Fitting a nanobody to a helix and a strand of cytidine deaminase

How does a binder grip a surface that offers so little to hold? The site on this bacterial cytidine deaminase consists of the start of the chain, a helix and a neighbouring strand. It mixes small nonpolar side chains with charged ones and exposed backbone, so a partner has to cover the greasy patches without leaving polar groups stranded. The binder here is a nanobody, a single antibody domain with three binding loops, CDR1 to CDR3.

Target sequence: MDRISELHAAALAVHKNAHAPYSNYFVGTAILTKSGHIFAGCNVENAAYPQGACAEANAIGAMVAAGEREIAAVLSVFAGEPTGTPCGGCRQRIREFAPPNTPIYSCDLTGVRATYTLDELLPHSFGPDHLH

Starting nanobody: QVQLQESGGGLVQAGGSLRLSCAASGRIDKILRFGWYRQAPGKERELVATISILGDTDYADSVRGRFTIARDNAKNTVYLQMNSLNPEDTAVYYCNANVFSTRLARSDDYWGQGTQVTVSS

Predicted starting complex, target first:
Amino acid sequence: MDRISELHAAALAVHKNAHAPYSNYFVGTAILTKSGHIFAGCNVENAAYPQGACAEANAIGAMVAAGEREIAAVLSVFAGEPTGTPCGGCRQRIREFAPPNTPIYSCDLTGVRATYTLDELLPHSFGPDHLH
Amino acid sequence: QVQLQESGGGLVQAGGSLRLSCAASGRIDKILRFGWYRQAPGKERELVATISILGDTDYADSVRGRFTIARDNAKNTVYLQMNSLNPEDTAVYYCNANVFSTRLARSDDYWGQGTQVTVSS
């Protein structure tokens, strides 16, 4: 089932709350879980740059805090040009909870600009199946 | 908290029509999806129809072509137009809304109390 419009609406709503005083690059991310729920988060920058948290990490935090651990889709809204993609660290964070064929939607404020699978963004990735 | 109030149920002869309404009130940021579900006596609750925030619809096979779901975003209201009713459509009909809260950064499902639809032969 295609729930892109629902994910976009959620991501768009939270991106406005991003804390991005250093880059002015506002990102909102919405996660659809296998149970059909939507969780969202926005980026939170820090004056000590390595301590920033991406929108995807914060959305995953909300999902896990609610007791869910299975991602069905990820959609991010990037308020800027060019339209972004998840950073490498966040691709690995998504991999922890998602199979390789999971759709990742990259959006601007108006709609989807690119669609990837997780495997296209993070090929041959290390994941939970490598640890027993 | 979000409250859902159904109306429009009742008794109708087979072949007739009814229109159900459900109004959402309370603390509402965005209603991502409305749905209608029904539960006949002794059966499990089943999906009837859904409509997304952009108006995309989906229907159970048993009602496709006879039932139409629509939403009025200005009124936070969803409708179910039920045509060509038959006794097998007899059930309690429940309104569902999946509502996103920016404050909580998540969506939650809300349910109405249900409205009875009875189709006599």
């Amino acid at each position: 089932m295609d729930r892109i419009s629902e994910l976009h609406a959620a991501a768009l709503a939270v991106h406005k709350n991003a804390h991005a005083p250093y880059s002015n690059y506002f990102v909102g991310t919405a996660i659809l879980t296998k149970s059909g729920h939507i969780f969202a988060g926005c980026n939170v920058e820090n004056a000590a740059y390595p301590q920033g948290a991406c929108a995807e990490a914060n959305a995953i935090g909300a999902m896990v805090a609610a007791g869910e651990r299975e991602i069905a889709a990820v959609l991010s809204v990037f308020a800027g040009e060019p339209t972004g993609t998840p950073c490498g660290g966040c691709r690995q964070r998504i991999r922890e909870f998602a199979p390789p064929n999971t759709p990742i939607y990259s959006c601007d404020l108006t709609g989807v600009r690119a669609t990837y699978t997780l495997d296209e963004l993070l090929p041959h990735s290390f994941g939970p199946d490598h640890l027993h | 908290q979000v409250q859902l109030q159904e109306s429009g149920g009742g008794l109708v002869q087979a072949g007739g029509s009814l229109r159900l309404s459900c109004a959402a009130s309370g603390r509402i940021d965005k209603i991502l999806r409305f749905g209608w579900y029904r539960q006949a006596p002794g059966k499990e609750r089943e999906l009837v129809a859904t409509i997304s925030i952009l108006g995309d619809t989906d229907y159970a096979d048993s009602v496709r072509g006879r039932f139409t779901i629509a939403r009025d975003n200005a009124k936070n209201t969803v409708y179910l137009q039920m045509n060509s009713l038959n006794p097998e459509d007899t059930a309690v009909y429940y309104c569902n809304a999946n509502v996103f809260s920016t404050r909580l950064a998540r969506s939650d499902d809300y349910w109405g109390q249900g409205t009875q639809v009875t189709v006599s032969s």

All structures are computed, as is every verdict on whether a change strengthens, weakens or maintains binding; nothing is measured. Residues are numbered sequentially along each chain, without an antibody numbering scheme.

In the starting model, the nanobody's Leu32 and Arg33 meet the target's Glu6, while its Ile53 and Leu54 rest on the helix around Ser5. From CDR3, Phe100 covers the target's Ala10, Ala13, Val14 and Ala40, and residues 105 to 107 run along the strand. Each variant is built on and compared with the current lead, the best design so far, which at first is this one.

Q: What does R106Y do in CDR3?

A: The variant ranks lower than the starting design. The binder's Arg106 lies against the target's Phe39, and tyrosine does the same, so the aromatic ring brings no new partner. Elsewhere, the binder's Ile53 loses touch with target Ser5, and its Phe100 with Ala13. The stiffer side chain may shift how the nanobody sits. Arg106 stays.

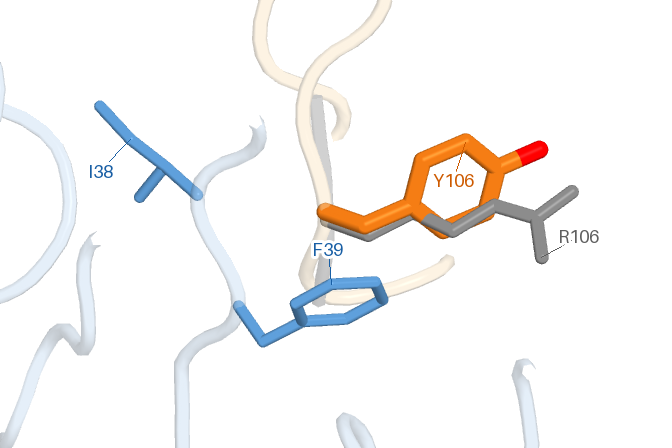
R106Y near the target's Ile38 and Phe39, with the old side chain in gray, the new one in orange and target residues in blue. Only one of the repeated predictions is pictured each time, with dashes for its possible hydrogen bonds; the discussion ignores those that don't recur across predictions.

Q: How does K30R fare in CDR1?

A: It is predicted to be neutral. The binder's Lys30 only grazes the target's Ala9 and Ala13. Arginine settles against Ala13 but also brings its positive charge near the target's Lys16. Better packing and charge repulsion plausibly cancel, and the substitution is not kept.

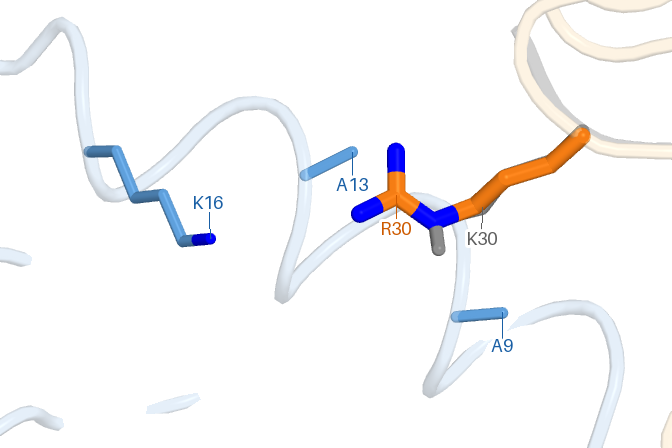
K30R with the target's Ala9, Ala13 and Lys16.

Q: And the reverse exchange, R33K, in the same loop?

A: This one is expected to hurt. The binder's Arg33 forms a salt bridge with the target's Glu6 and packs against both Glu6 and Met1, while sitting near the like charge of Arg3. Lysine keeps the Glu6 contacts and the awkward neighbour but loses Met1. That loss may contribute, though it does not establish the cause. A preserved salt bridge is no guarantee of a preserved ranking, and Arg33 remains.

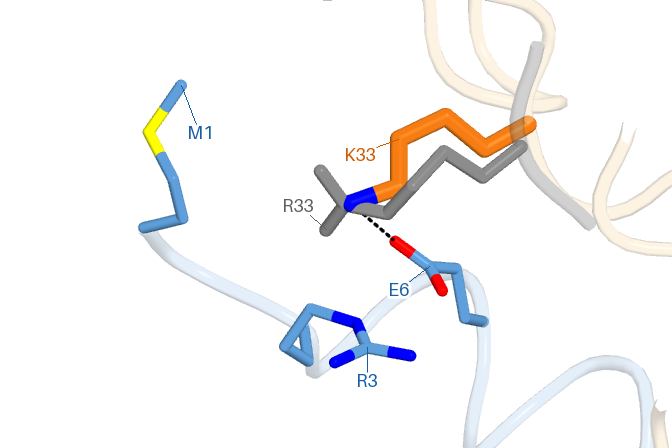
R33K with the target's Met1, Arg3 and Glu6.

Q: What happens with L32R/R33M/A105W?

A: The variant ranks far worse, and the model cannot place it on the target with confidence. In the current lead, Leu32 and Arg33 both touch the target's Glu6, and Ala105 makes a backbone hydrogen bond with Ala40. The substitutions move a positive charge, remove the original salt bridge and add a bulky ring beside the strand. Any of these could be responsible, and none is carried forward.

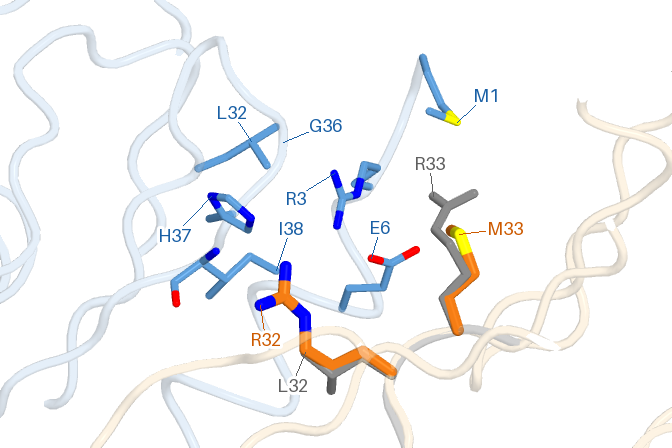
L32R and R33M, with the variant superimposed on the earlier design's pose, near target residues including Met1, Arg3, Glu6 and Ile38.

Q: Where does R33T/T102S/D109G land?

A: About level with the current lead, which stays in place. The binder's Thr33 hydrogen-bonds to the target's Glu6 in place of the salt bridge, and its Asn98 gains a hydrogen bond to Glu6 too. In CDR3, Ser102 remains at the fringe of the helix, and Gly109 gives up a faint contact with target His37. The binder's Ile53 also comes away from Ser5.

At least in this combination, neither the salt bridge nor Met1 packing from position 33 is indispensable. Neutral hydrogen bonds to Glu6, with no positive charge beside Arg3, may compensate.

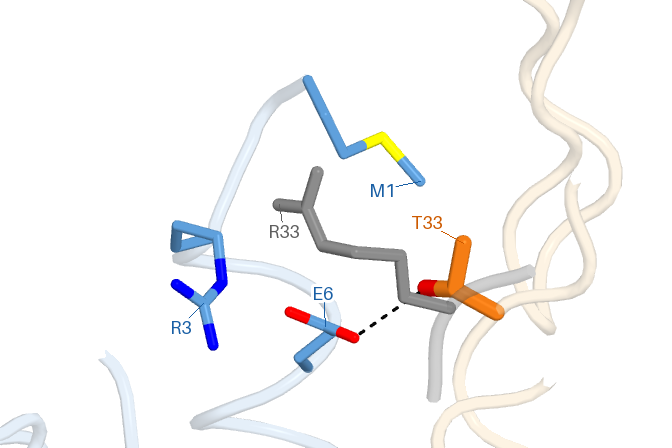
R33T with the target's Met1, Arg3 and Glu6.

Q: What is the effect of S107K in CDR3?

A: It scores far below the current lead, with no reliable binding pose. The binder's Ser107 pairs backbone to backbone with the target's Ile38, and its hydroxyl also hydrogen-bonds to that residue's backbone. A long, charged lysine probably cannot fit so close to the strand or reproduce the hydroxyl's bond. It is dropped.

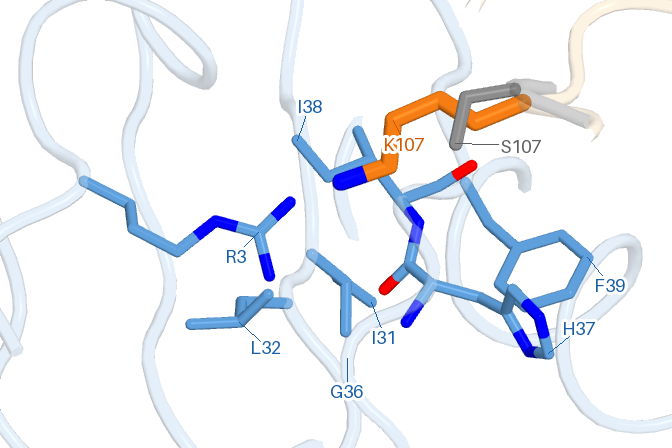
S107K, with the variant superimposed on the earlier design's pose, near target residues including Gly36, His37, Ile38 and Phe39.

Q: What about S107N at the same position?

A: Asparagine is also predicted to be strongly deleterious, and again no convincing pose emerges. Its amide can form hydrogen bonds, but it is larger than serine's hydroxyl and holds its polar atoms farther out. Polarity alone seems insufficient beside the target's Ile38, so Ser107 stays.

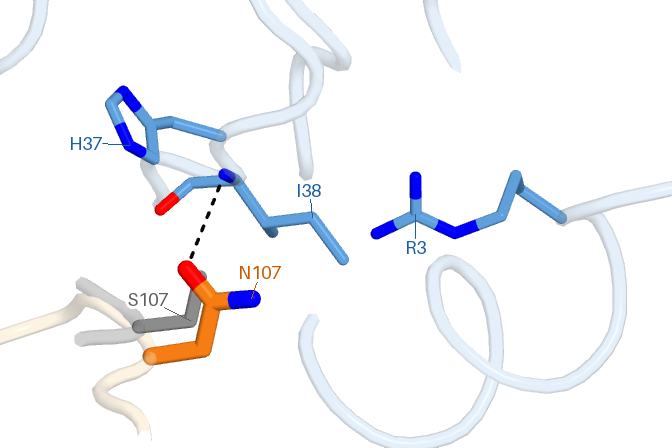
S107N with the target's Arg3, His37 and Ile38.

Q: How does L54Y/F100H/T102F compare?

A: It ranks much lower, and its placement on the target is uncertain. In the current lead, Leu54 rests on the target's Ser5, Phe100 covers the alanine and valine patch, and Thr102 skims the helix. A more polar histidine may suit that patch poorly, or the new rings at 54 and 102 may crowd the helix. The effects cannot be separated, and the set is discarded.

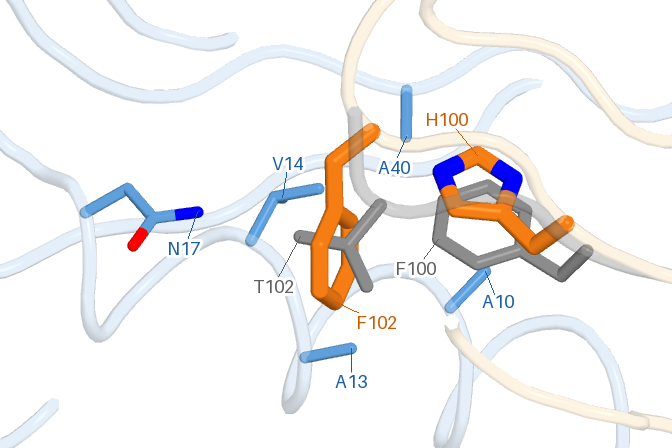
F100H and T102F with the target's Ala10, Ala13, Val14, Asn17 and Ala40.

Q: What comes of F34M/S52G/A105M, which touches all three loops?

A: The combination ranks worse and is set aside. The binder's Met105 keeps the backbone bond to target Ala40 and adds packing against Val14, Ala40 and Gly41. Gly52 loses serine's light touch on the target's Ser5 and Glu6, while position 34 has no consistent target contact before or after. The contacts do not readily explain the drop. Altered support or flexibility within the nanobody is one possibility.

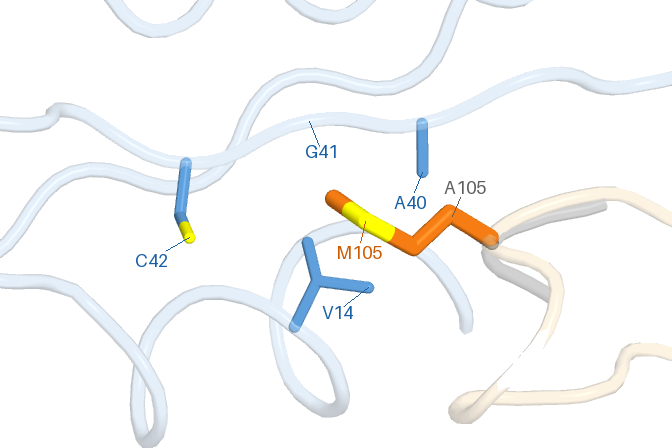
A105M with the target's Val14, Ala40, Gly41 and Cys42.

Q: How does K30I/D58E/T102V fare?

A: It ranks higher and becomes the current lead. The binder's Ile30 and Val102 still only brush the helix, around target Ala9, Ala13 and Asn17, and Glu58 just reaches Met1, which Asp58 did not. Meanwhile, the binder's Phe100 trades contact with Ala13 for contact with Ile38. Nonpolar side chains may be more comfortable beside this alanine-rich face, but the contact changes are subtle and no single substitution can take the credit.

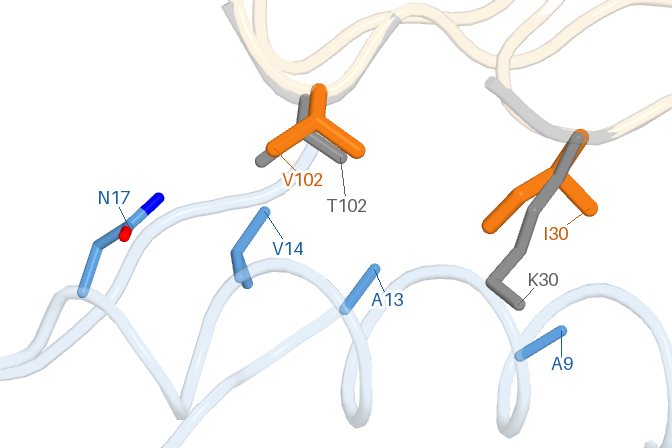
K30I and T102V with the target's Ala9, Ala13, Val14 and Asn17.

Q: What does S52N do in CDR2?

A: It is predicted to be beneficial, and it joins the current lead. The binder's Ser52 makes only glancing contact with the target's Ser5 and Glu6, whereas asparagine packs against Met1. The extra reach probably helps fill the space at the start of the target chain while keeping a polar group in polar surroundings.

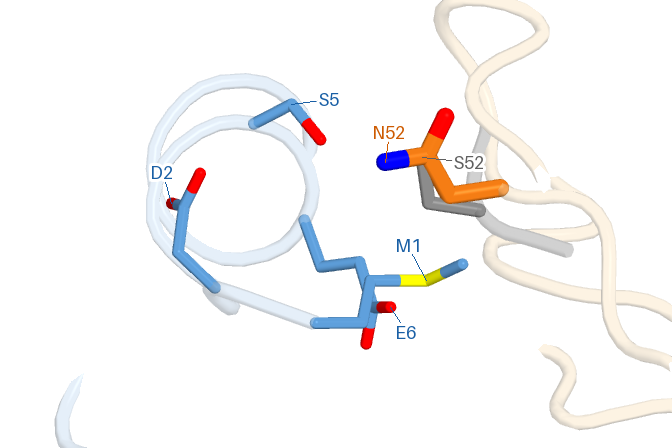
S52N with the target's Met1, Asp2, Ser5 and Glu6.

Q: And T50Y, nearby in CDR2?

A: The ranking is essentially unchanged. Tyrosine turns the binder's faint Thr50 contact with target Met1 into real packing, yet brings no predicted advantage. Perhaps Met1, already met by the binder's Asn52, has little more to offer. Thr50 is retained.

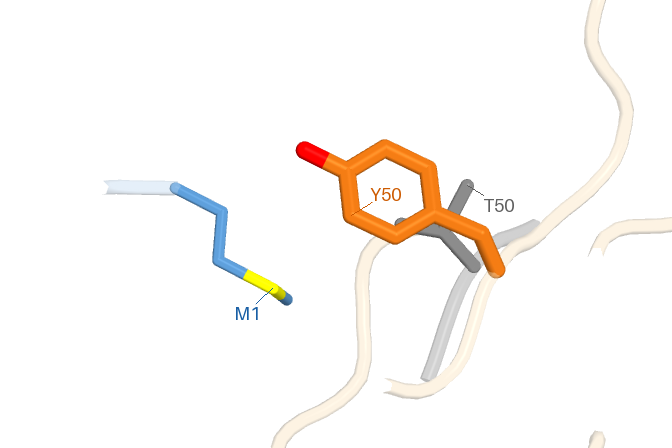
T50Y with the target's Met1.

Q: What is the outcome of F100R in CDR3?

A: The variant scores far below the current lead and has no dependable pose. The binder's Phe100 bridges helix and strand, touching the target's Ala10, Val14, Ile38 and Ala40. Arginine would put a charge among side chains that cannot pair with it. This suggests a need for a nonpolar group here, consistent with the earlier histidine-containing variant. Phe100 stays.

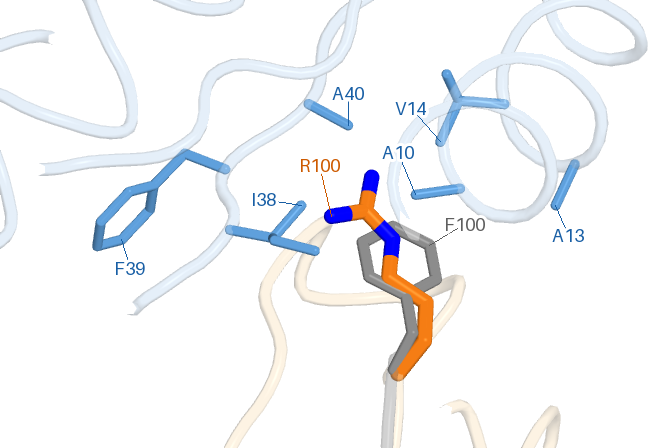
F100R, with the variant superimposed on the earlier design's pose, near the target's Ala10, Ala13, Val14, Ile38, Phe39 and Ala40.

Q: What follows from L54G in CDR2?

A: It is expected to help, and the variant takes over as the current lead. Leucine's packing on the target's Ser5 gives way to a hydrogen bond from the glycine backbone to that serine. The binder's Asn52 gains hydrogen bonds to target Glu6 and the backbone of Asp2, and its Arg33 picks up Met1, although Glu58 loses it. Removing the side chain probably lets the loop settle closer to the polar start of the helix.

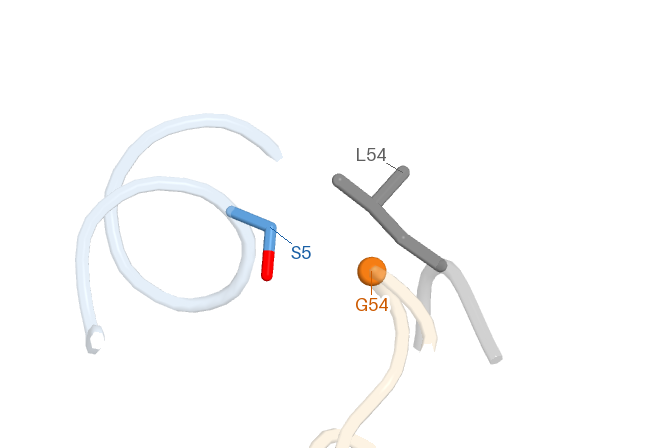
L54G with the target's Ser5.

Q: How does S107L fare in CDR3?

A: It ranks far lower and is not adopted. The binder's Leu107 only skims the target's Gly36 and Ile38, and the hydrogen bonding to Ile38 is gone. Its neighbour Arg106 leaves target Phe39 and Ile30 leaves Ala9, though Val102 gains packing on Ala13. As with lysine and asparagine, the likely problem is a side chain too large to let the loop pair with the strand.

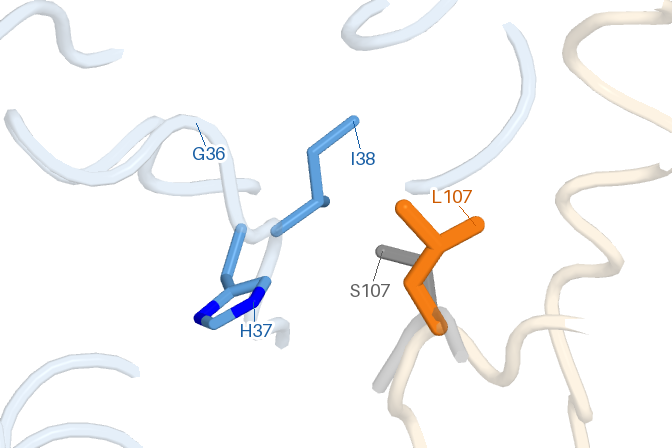
S107L with the target's Gly36, His37 and Ile38.

The best design overall carries K30I/S52N/L54G/D58E/T102V. It ranks far above the starting nanobody, and its interface is predicted with confidence.

Final nanobody: QVQLQESGGGLVQAGGSLRLSCAASGRIDIILRFGWYRQAPGKERELVATINIGGDTEYADSVRGRFTIARDNAKNTVYLQMNSLNPEDTAVYYCNANVFSVRLARSDDYWGQGTQVTVSS

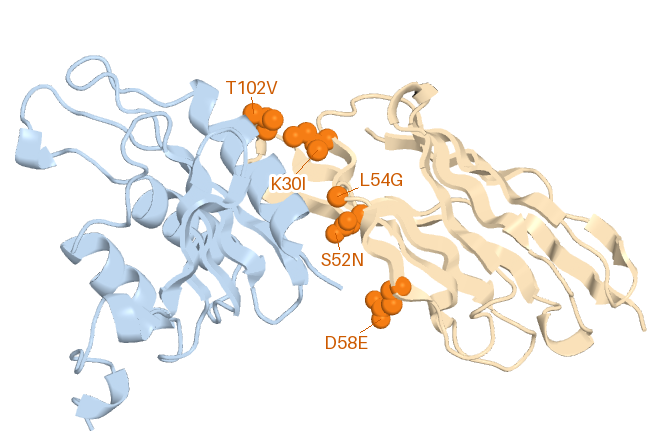
The whole final complex, with the target in pale blue, the nanobody in pale orange and side chains that differ from the start as orange spheres.

So what does this target want? Along its strand, the predictions favor close backbone pairing, from binder Ala105 to Ala40 and from Ser107 to Ile38, with the small serine adding its hydroxyl. Between them, arginine is preferred to tyrosine against Phe39. The target's Ala10, Val14 and Ala40 call for a nonpolar ring at binder position 100.

At the start of the helix, the predictions favor hydrogen-bonding partners and little bulk. The binder's Asn52 reaches Asp2, Ser5 and Glu6, Gly54 offers its backbone to Ser5, and Arg33 pairs with Glu6, while Ile30, Leu32 and Ile53 supply packing. The changes to avoid are larger side chains at 107, a positive charge at 100 and lysine at 33. Extra contact alone is not a dependable guide, as tyrosine at 50 adds packing without improving the ranking.